Reading a nanobody interface with LEC2, one replacement at a time

The target is the B3 domain-containing transcription factor LEC2: MSTFDNKKLRVLCEKELKNSDVGSLGRIVLPKRDAEANLPKLSDKEGIVVQMRDVFSMQSWSFKYKFWSNNKSRMYVLENTGEFVKQNGAEIGDFLTIYEDESKNLYFAMNGNSGLEHHHHHH

The starting nanobody, numbered sequentially rather than by an antibody scheme: QVQLVESGGGLVQAGDSLRLSCAASGRTFSIRATAWFRQAPGKEREFVAAIERFNGKTYYADSVRGRFTISKDNAKNTVNLRMNSLKSEDTAIYYCAAVVEVNALGVDNLGMYQYWGQGTQVTVSS

Co-folded model of the target and the binder:
């Protein structure tokens, strides 16, 4: 087998999709702990556009990454996710995993068994 | 750790069909995608087709699109390649490969795959 460059990926966020994430709202709620620990820091409520590549197809997707505040907490979301959900066939119970490489480029994969009893890279 | 075993190769005539199977064993729940590559004598190993384990999304090299169909049977831990309208140019050793550890190389890159079978010969005579 010839040697090829291999990008090492770090997991930033794992989200089990809920009904609202795959519905018509066009947004996916991200786990607060993962977002605050690993995703780009957000300085204001307008958020930022982030690009992520599908690790398999290398197709690039753009999302609005932002938060909503309440009295004690932030809720982090990706917006503009409708087409992404449709094209990837995302269903309730699937996991969206977000990764970064050493250059801080973002990637994602859809995982059908990244749930707690099926995790293979977090435990 | 995953083991992959290909089967279904053989000698056929141009225009015939053939079905390859890749049987996985070991930690098969860890597989994220499975692919077929092929290598003809004197040529580099090239991508043929791939399928993602969970969402079933498929990918094909341009040279086989429309003629080959990749499919999976998760209950049997197998991935199959149905090859129709075979041509002499399809003569090669066909290898099954699996990715367990996701990386950012894409399904058509040899380096994406950590596990490989020993290959099965397909020979298409005119």
């Amino acid at each position: 087998m010839s040697t090829f460059d291999n990008k090492k990926l770090r997991v930033l966020c794992e989200k089990e999709l809920k009904n609202s994430d795959v519905g018509s709202l066009g947004r996916i709620v991200l786990p607060k702990r993962d977002a605050e620990a690993n995703l780009p820091k957000l300085s204001d409520k307008e958020g930022i556009v982030v690009q992520m590549r599908d690790v398999f197809s290398m197709q690039s997707w753009s999302f609005k990454y932002k938060f909503w505040s309440n009295n004690k907490s932030r809720m982090y979301v990706l917006e503009n996710t409708g087409e992404f959900v449709k094209q990837n066939g995302a269903e309730i119970g699937d996991f969206l995993t977000i990764y970064e490489d050493e250059s801080k480029n973002l990637y994602f994969a859809m995982n059908g068994n990244s749930g707690l009893e099926h995790h293979h890279h977090h435990h | 750790q995953v083991q992959l075993v290909e089967s279904g190769g053989g000698l056929v005539q141009a225009g015939d069909s053939l079905r390859l199977s890749c049987a996985a064993s070991g930690r098969t729940f860890s597989i994220r995608a499975t692919a077929w590559f092929r290598q003809a004598p004197g040529k580099e190993r090239e991508f043929v087709a791939a399928i993602e384990r969970f969402n079933g999304k498929t990918y094909y090299a341009d040279s086989v699109r429309g003629r080959f169909t990749i499919s999976k049977d998760n209950a049997k831990n197998t991935v199959n390649l149905r090859m129709n309208s075979l041509k002499s140019e399809d003569t090669a050793i066909y290898y099954c490969a699996a990715v367990v550890e996701v990386n950012a190389l894409g399904v058509d890159n040899l380096g994406m795959y950590q596990y490989w079978g020993q290959g099965t010969q397909v020979t298409v005579s005119s």

Every structure and outcome here is computed, and none has been confirmed by experiment.

The starting nanobody is our first reference, and its V102, in CDR3, rests against target V55. A basic question to begin: what does V102->D do to predicted affinity?

Prediction: It reduces it sharply. The model cannot place this variant with confidence, so there are no new contacts to read. Probably a carboxylate is costly against a nonpolar side chain, which offers nothing in exchange for the water it must shed.

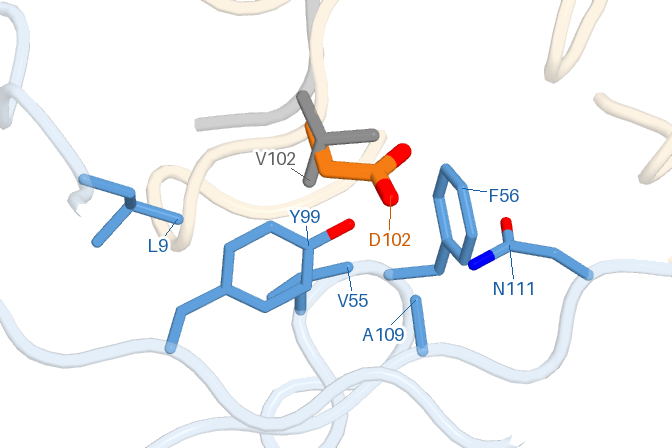
V102->D laid onto the reference pose near target V55, F56 and Y99, with the old side chain gray, the new one orange and target residues blue. Only one of the repeated predictions is pictured each time, with dashes for its possible hydrogen bonds; the description keeps to bonds found in a majority of the models.

In CDR2, F54 lies against target N111 and G112. Does F54->H improve the modelled fit?

Prediction: No, binding is about unchanged. Histidine keeps those neighbors, adds target M110 and D94, and hydrogen bonds to D94. Either flat ring seems to serve, and the new bond may only repay the cost of taking a polar group out of water.

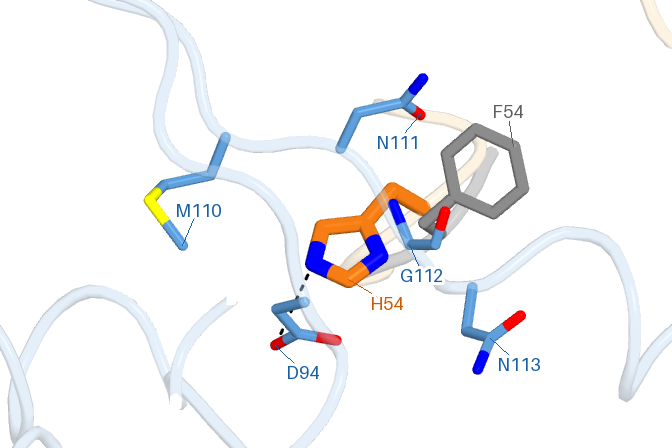
F54->H beside target D94, M110, N111 and G112.

L110, in CDR3, touches target F4. Can you tell me how predicted binding shifts, if at all, with L110->P?

Prediction: It hardly shifts. Proline finds no steady partner, and binder L105 loses touch with target N6. These contacts near the target's N-terminus apparently contribute little.

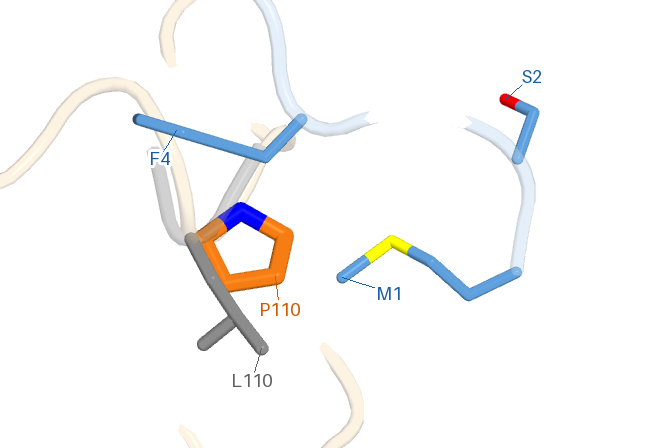
L110->P near target M1, S2 and F4.

S30, in CDR1, has no lasting contact with the target. Does the S30->H variant lose predicted affinity?

Prediction: No, affinity is roughly preserved. Histidine makes no lasting contact either, so the extra bulk presumably has nothing to help or hinder.

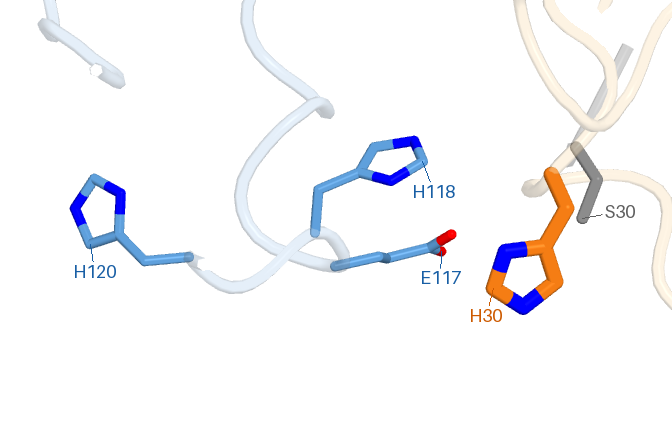
S30->H with target E117, H118 and H120.

N103, in CDR3, only grazes target N6, K7, L9 and V55. Briefly: N103->E and predicted binding?

Prediction: No real effect. Glutamate brushes target K7, K8, L9 and V55, while binder Y59 gains target F56 and binder L105 loses N6. An acid near lysines looks attractive, but such glancing contact probably leaves the charges screened by water.

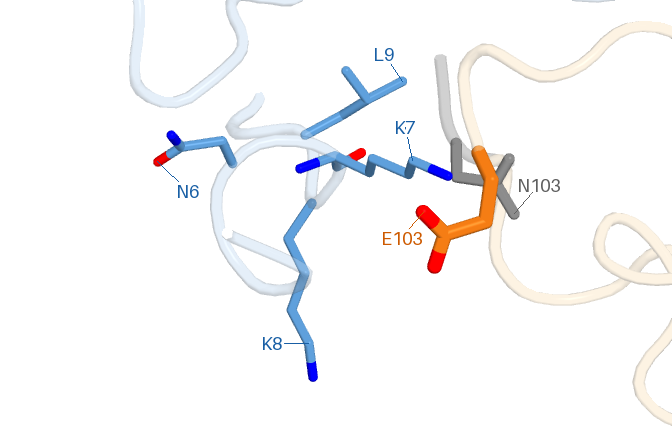
N103->E beside target N6, K7, K8 and L9.

N55, in CDR2, makes only faint contact with target N88. Is the N55->D variant expected to be a stronger binder?

Prediction: No, it is much weaker, with no dependable pose. So faint a contact does not explain so large a loss. One possibility is that the amide is needed to donate a hydrogen bond, which aspartate cannot do. Another is that negative charge is unwelcome here.

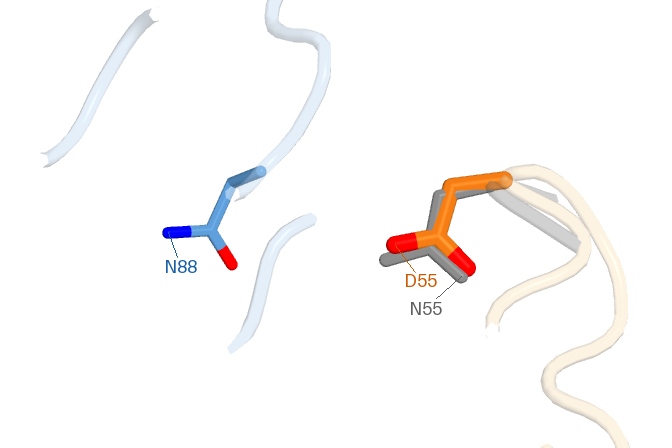
N55->D laid onto the reference pose beside target N88.

R32, in CDR1, lies against target F56 and hydrogen bonds to target Y99 and N111. What does R32->L do to predicted affinity?

Prediction: It raises it, and this design becomes the reference. Leucine keeps only a packing contact with N111. The wider change is in CDR3, where L105 leaves target N6 for V55, M58 and Y107, and A104 lets go of target L9 and Y107. Removing the long, charged arginine may let that loop settle onto a nonpolar patch, which could be worth more than the lost hydrogen bonds.

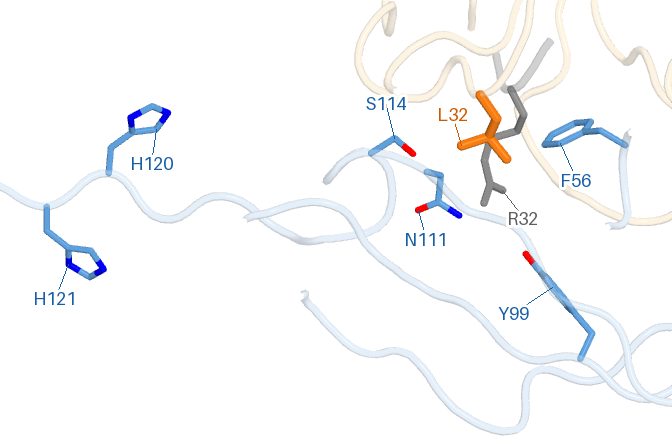
R32->L among target F56, Y99 and N111.

E52, in CDR2, touches target F56, and in the starting pose it sits close to the like charge of target D54. With L32 in place, does E52->K improve the modelled fit?

Prediction: Yes, binding improves, and the reference now carries both L32 and K52. Lysine still lies against F56 and hydrogen bonds to the backbone of target M110. Binder F54 gains target D94, while binder A33 loses F56. Relief of charge repulsion is a likely reason, though this design alone cannot separate it from the new bond.

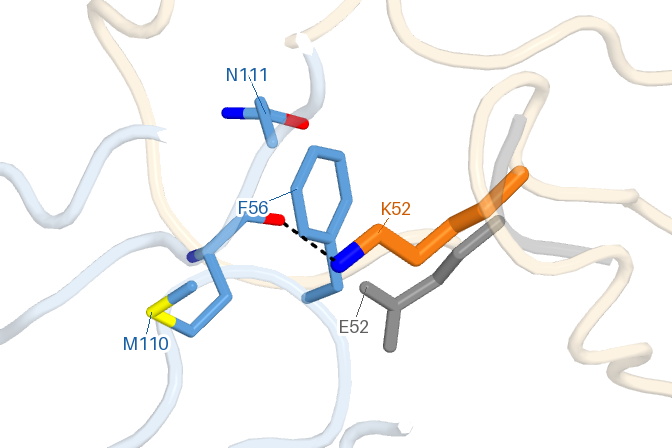
E52->K beside target F56, M110 and N111.

L105, in CDR3, now nestles among target K7, V55, M58 and Y107. How does predicted binding shift, if at all, with L105->F?

Prediction: It shifts far downward. Phenylalanine touches the same residues, and binder A33 regains target F56, so the contacts do not explain the fall. Perhaps a broad, rigid ring sits poorly in a hollow that suits branched leucine.

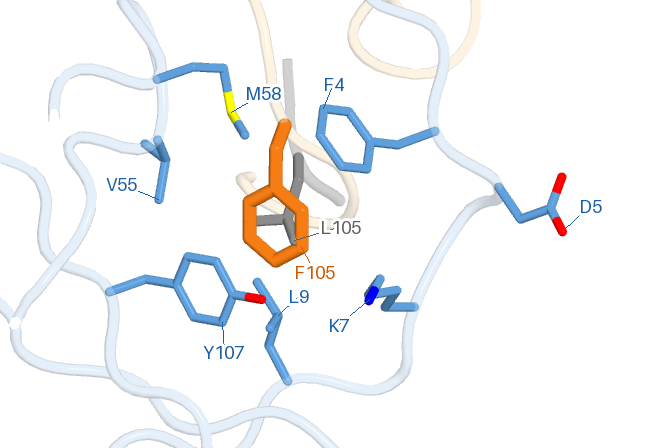
L105->F among target K7, V55, M58 and Y107.

In the current reference, F54 covers target D94, M110, N111 and G112. Does F54->H lose predicted affinity in this setting?

Prediction: No, affinity is more or less preserved. Histidine holds M110, N111 and G112 but this time misses D94. The result is alike with or without the D94 bond, suggesting that the ring's packing is what counts. The reference keeps phenylalanine.

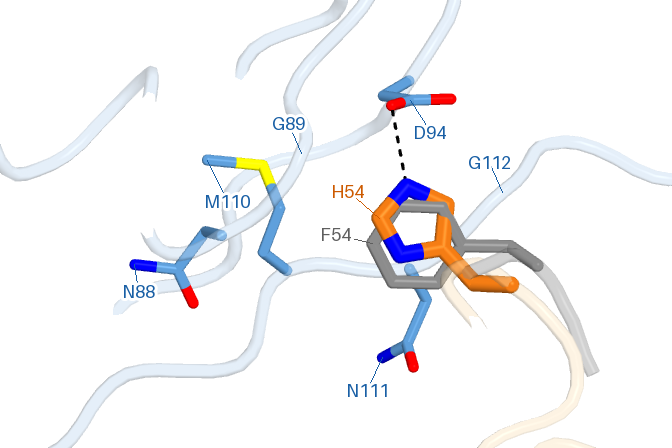
F54->H in the L32 and K52 background, near target D94, M110, N111 and G112.

K52 lies against target F56 and bonds to the backbone of target M110. In a word or two: K52->L and predicted binding?

Prediction: Little effect. Leucine keeps F56 and gives up the hydrogen bond, and binder F54 loses target D94 and G112. Since a neutral side chain does about as well, the earlier gain probably came from removing glutamate more than from adding a positive charge or a bond. Lysine stays.

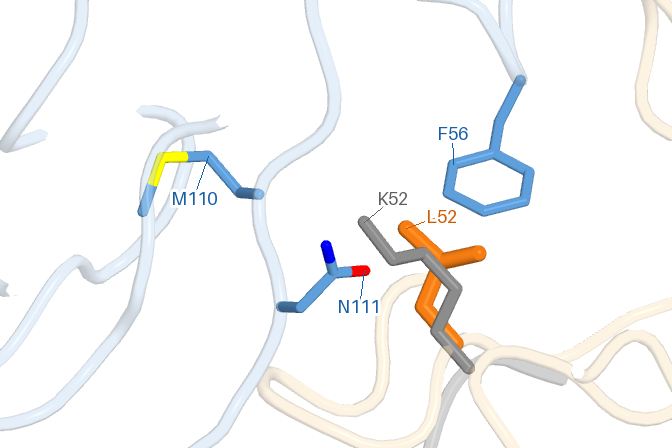
K52->L beside target F56, M110 and N111.

V102, in CDR3, now sits against both target V55 and Y99. Is the V102->W variant expected to be a stronger binder?

Prediction: No, it is a far weaker one. Tryptophan touches target V55, F56 and A109 and hydrogen bonds to N111, while binder A33, A50 and Y59 pick up F56. But binder L32 loses N111, K52 loses its bond to M110, and V99 loses F56. The big ring seems to push the interface into a poorer arrangement. Taken with the aspartate result, this suggests a site for something small and nonpolar.

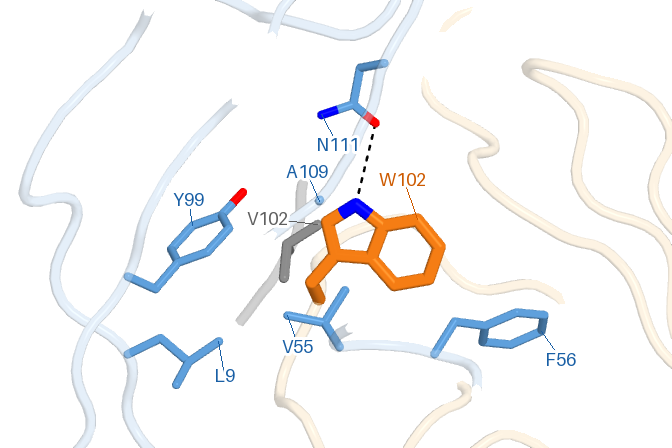
V102->W among target V55, F56, Y99, A109 and N111.

M112, in CDR3, leans on target F56. What does M112->F do to predicted affinity?

Prediction: It reduces it. Phenylalanine still meets F56, as binder A33 now does, but binder L32 loses target N111 and binder F54 loses target D94 and M110. Flexible methionine may mold around the target's ring, whereas a second ring shifts the other loops away from their partners.

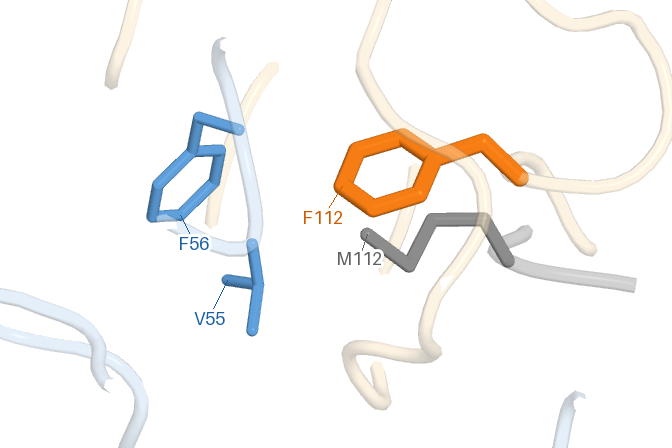
M112->F beside target V55 and F56.

D108, in CDR3, has no regular partner on the target. Does D108->R improve the modelled fit?

Prediction: No, binding worsens. Arginine has no partner either. Binder A104 regains target L9 and Y107, but binder L32, F54 and V99 lose target N111, D94 and F56, respectively. No direct contact accounts for this, though reversing the charge might alter the loop's shape or its longer-range attraction to the target.

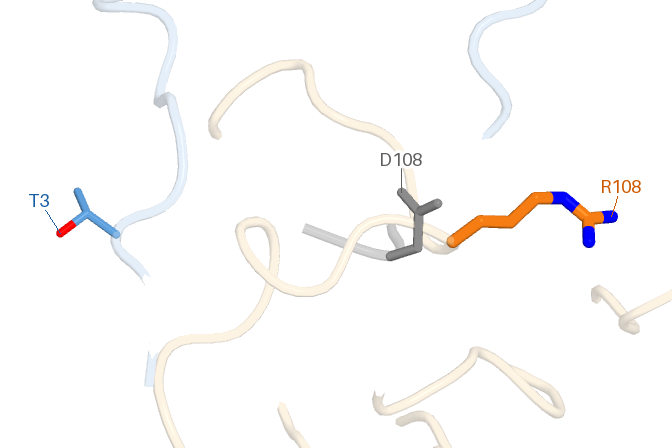
D108->R near target T3.

G106, in CDR3, forms a backbone-to-backbone hydrogen bond with target V55. Would you say that predicted binding shifts with G106->L, and if so, which way?

Prediction: It shifts downward. The backbone bond survives and leucine reaches target M58, but binder Y59 loses target S57. Glycine may allow a backbone shape or a close approach that a side chain hinders.

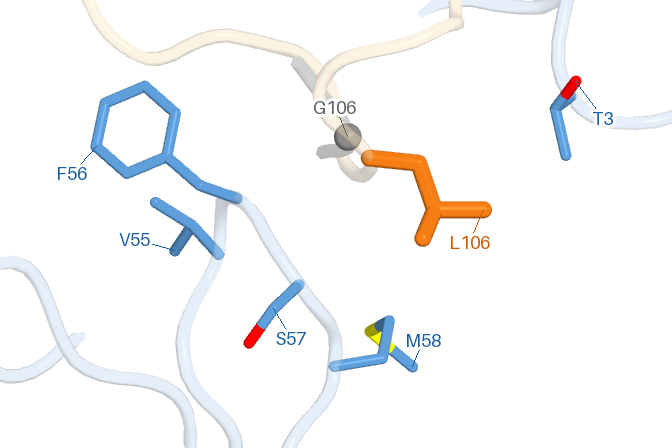
G106->L beside target V55, F56, S57 and M58.

The best design overall carries R32->L and E52->K. It has a confidently modelled interface and is predicted to bind far better than the starting nanobody: QVQLVESGGGLVQAGDSLRLSCAASGRTFSILATAWFRQAPGKEREFVAAIKRFNGKTYYADSVRGRFTISKDNAKNTVNLRMNSLKSEDTAIYYCAAVVEVNALGVDNLGMYQYWGQGTQVTVSS

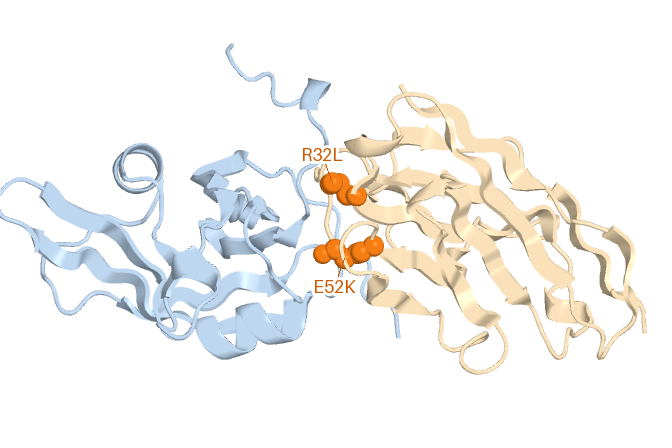
The whole final complex, with the target pale blue, the binder pale orange and the replaced side chains L32 and K52 as orange spheres.

So what does this target want? The predictions favor a close, largely nonpolar fit around target V55 and F56. Binder K52, V99, V107 and M112 surround F56, while G106 and V107 bond through their backbones to V55 and F56. Binder V102 meets target V55 and Y99, and L105 fills the patch formed by target K7, V55, M58 and Y107. The favored side chains are small and nonpolar at 102, leucine at 105, flexible methionine at 112 and glycine at 106.

Along target M110 to G112, the predictions favor leucine over arginine at binder position 32, lysine or leucine over glutamate at 52, and a flat ring at 54. They also favor keeping binder N55, which in the final model bonds to the backbone of target N88, and keeping D108 despite its lack of a partner. Binder positions 30, 103 and 110 tolerate the replacements tried. What the predictions disfavor is an acid at 52, 55 or 102, arginine at 108, and added bulk at 102, 105, 106 or 112, even where that bulk brings new contacts.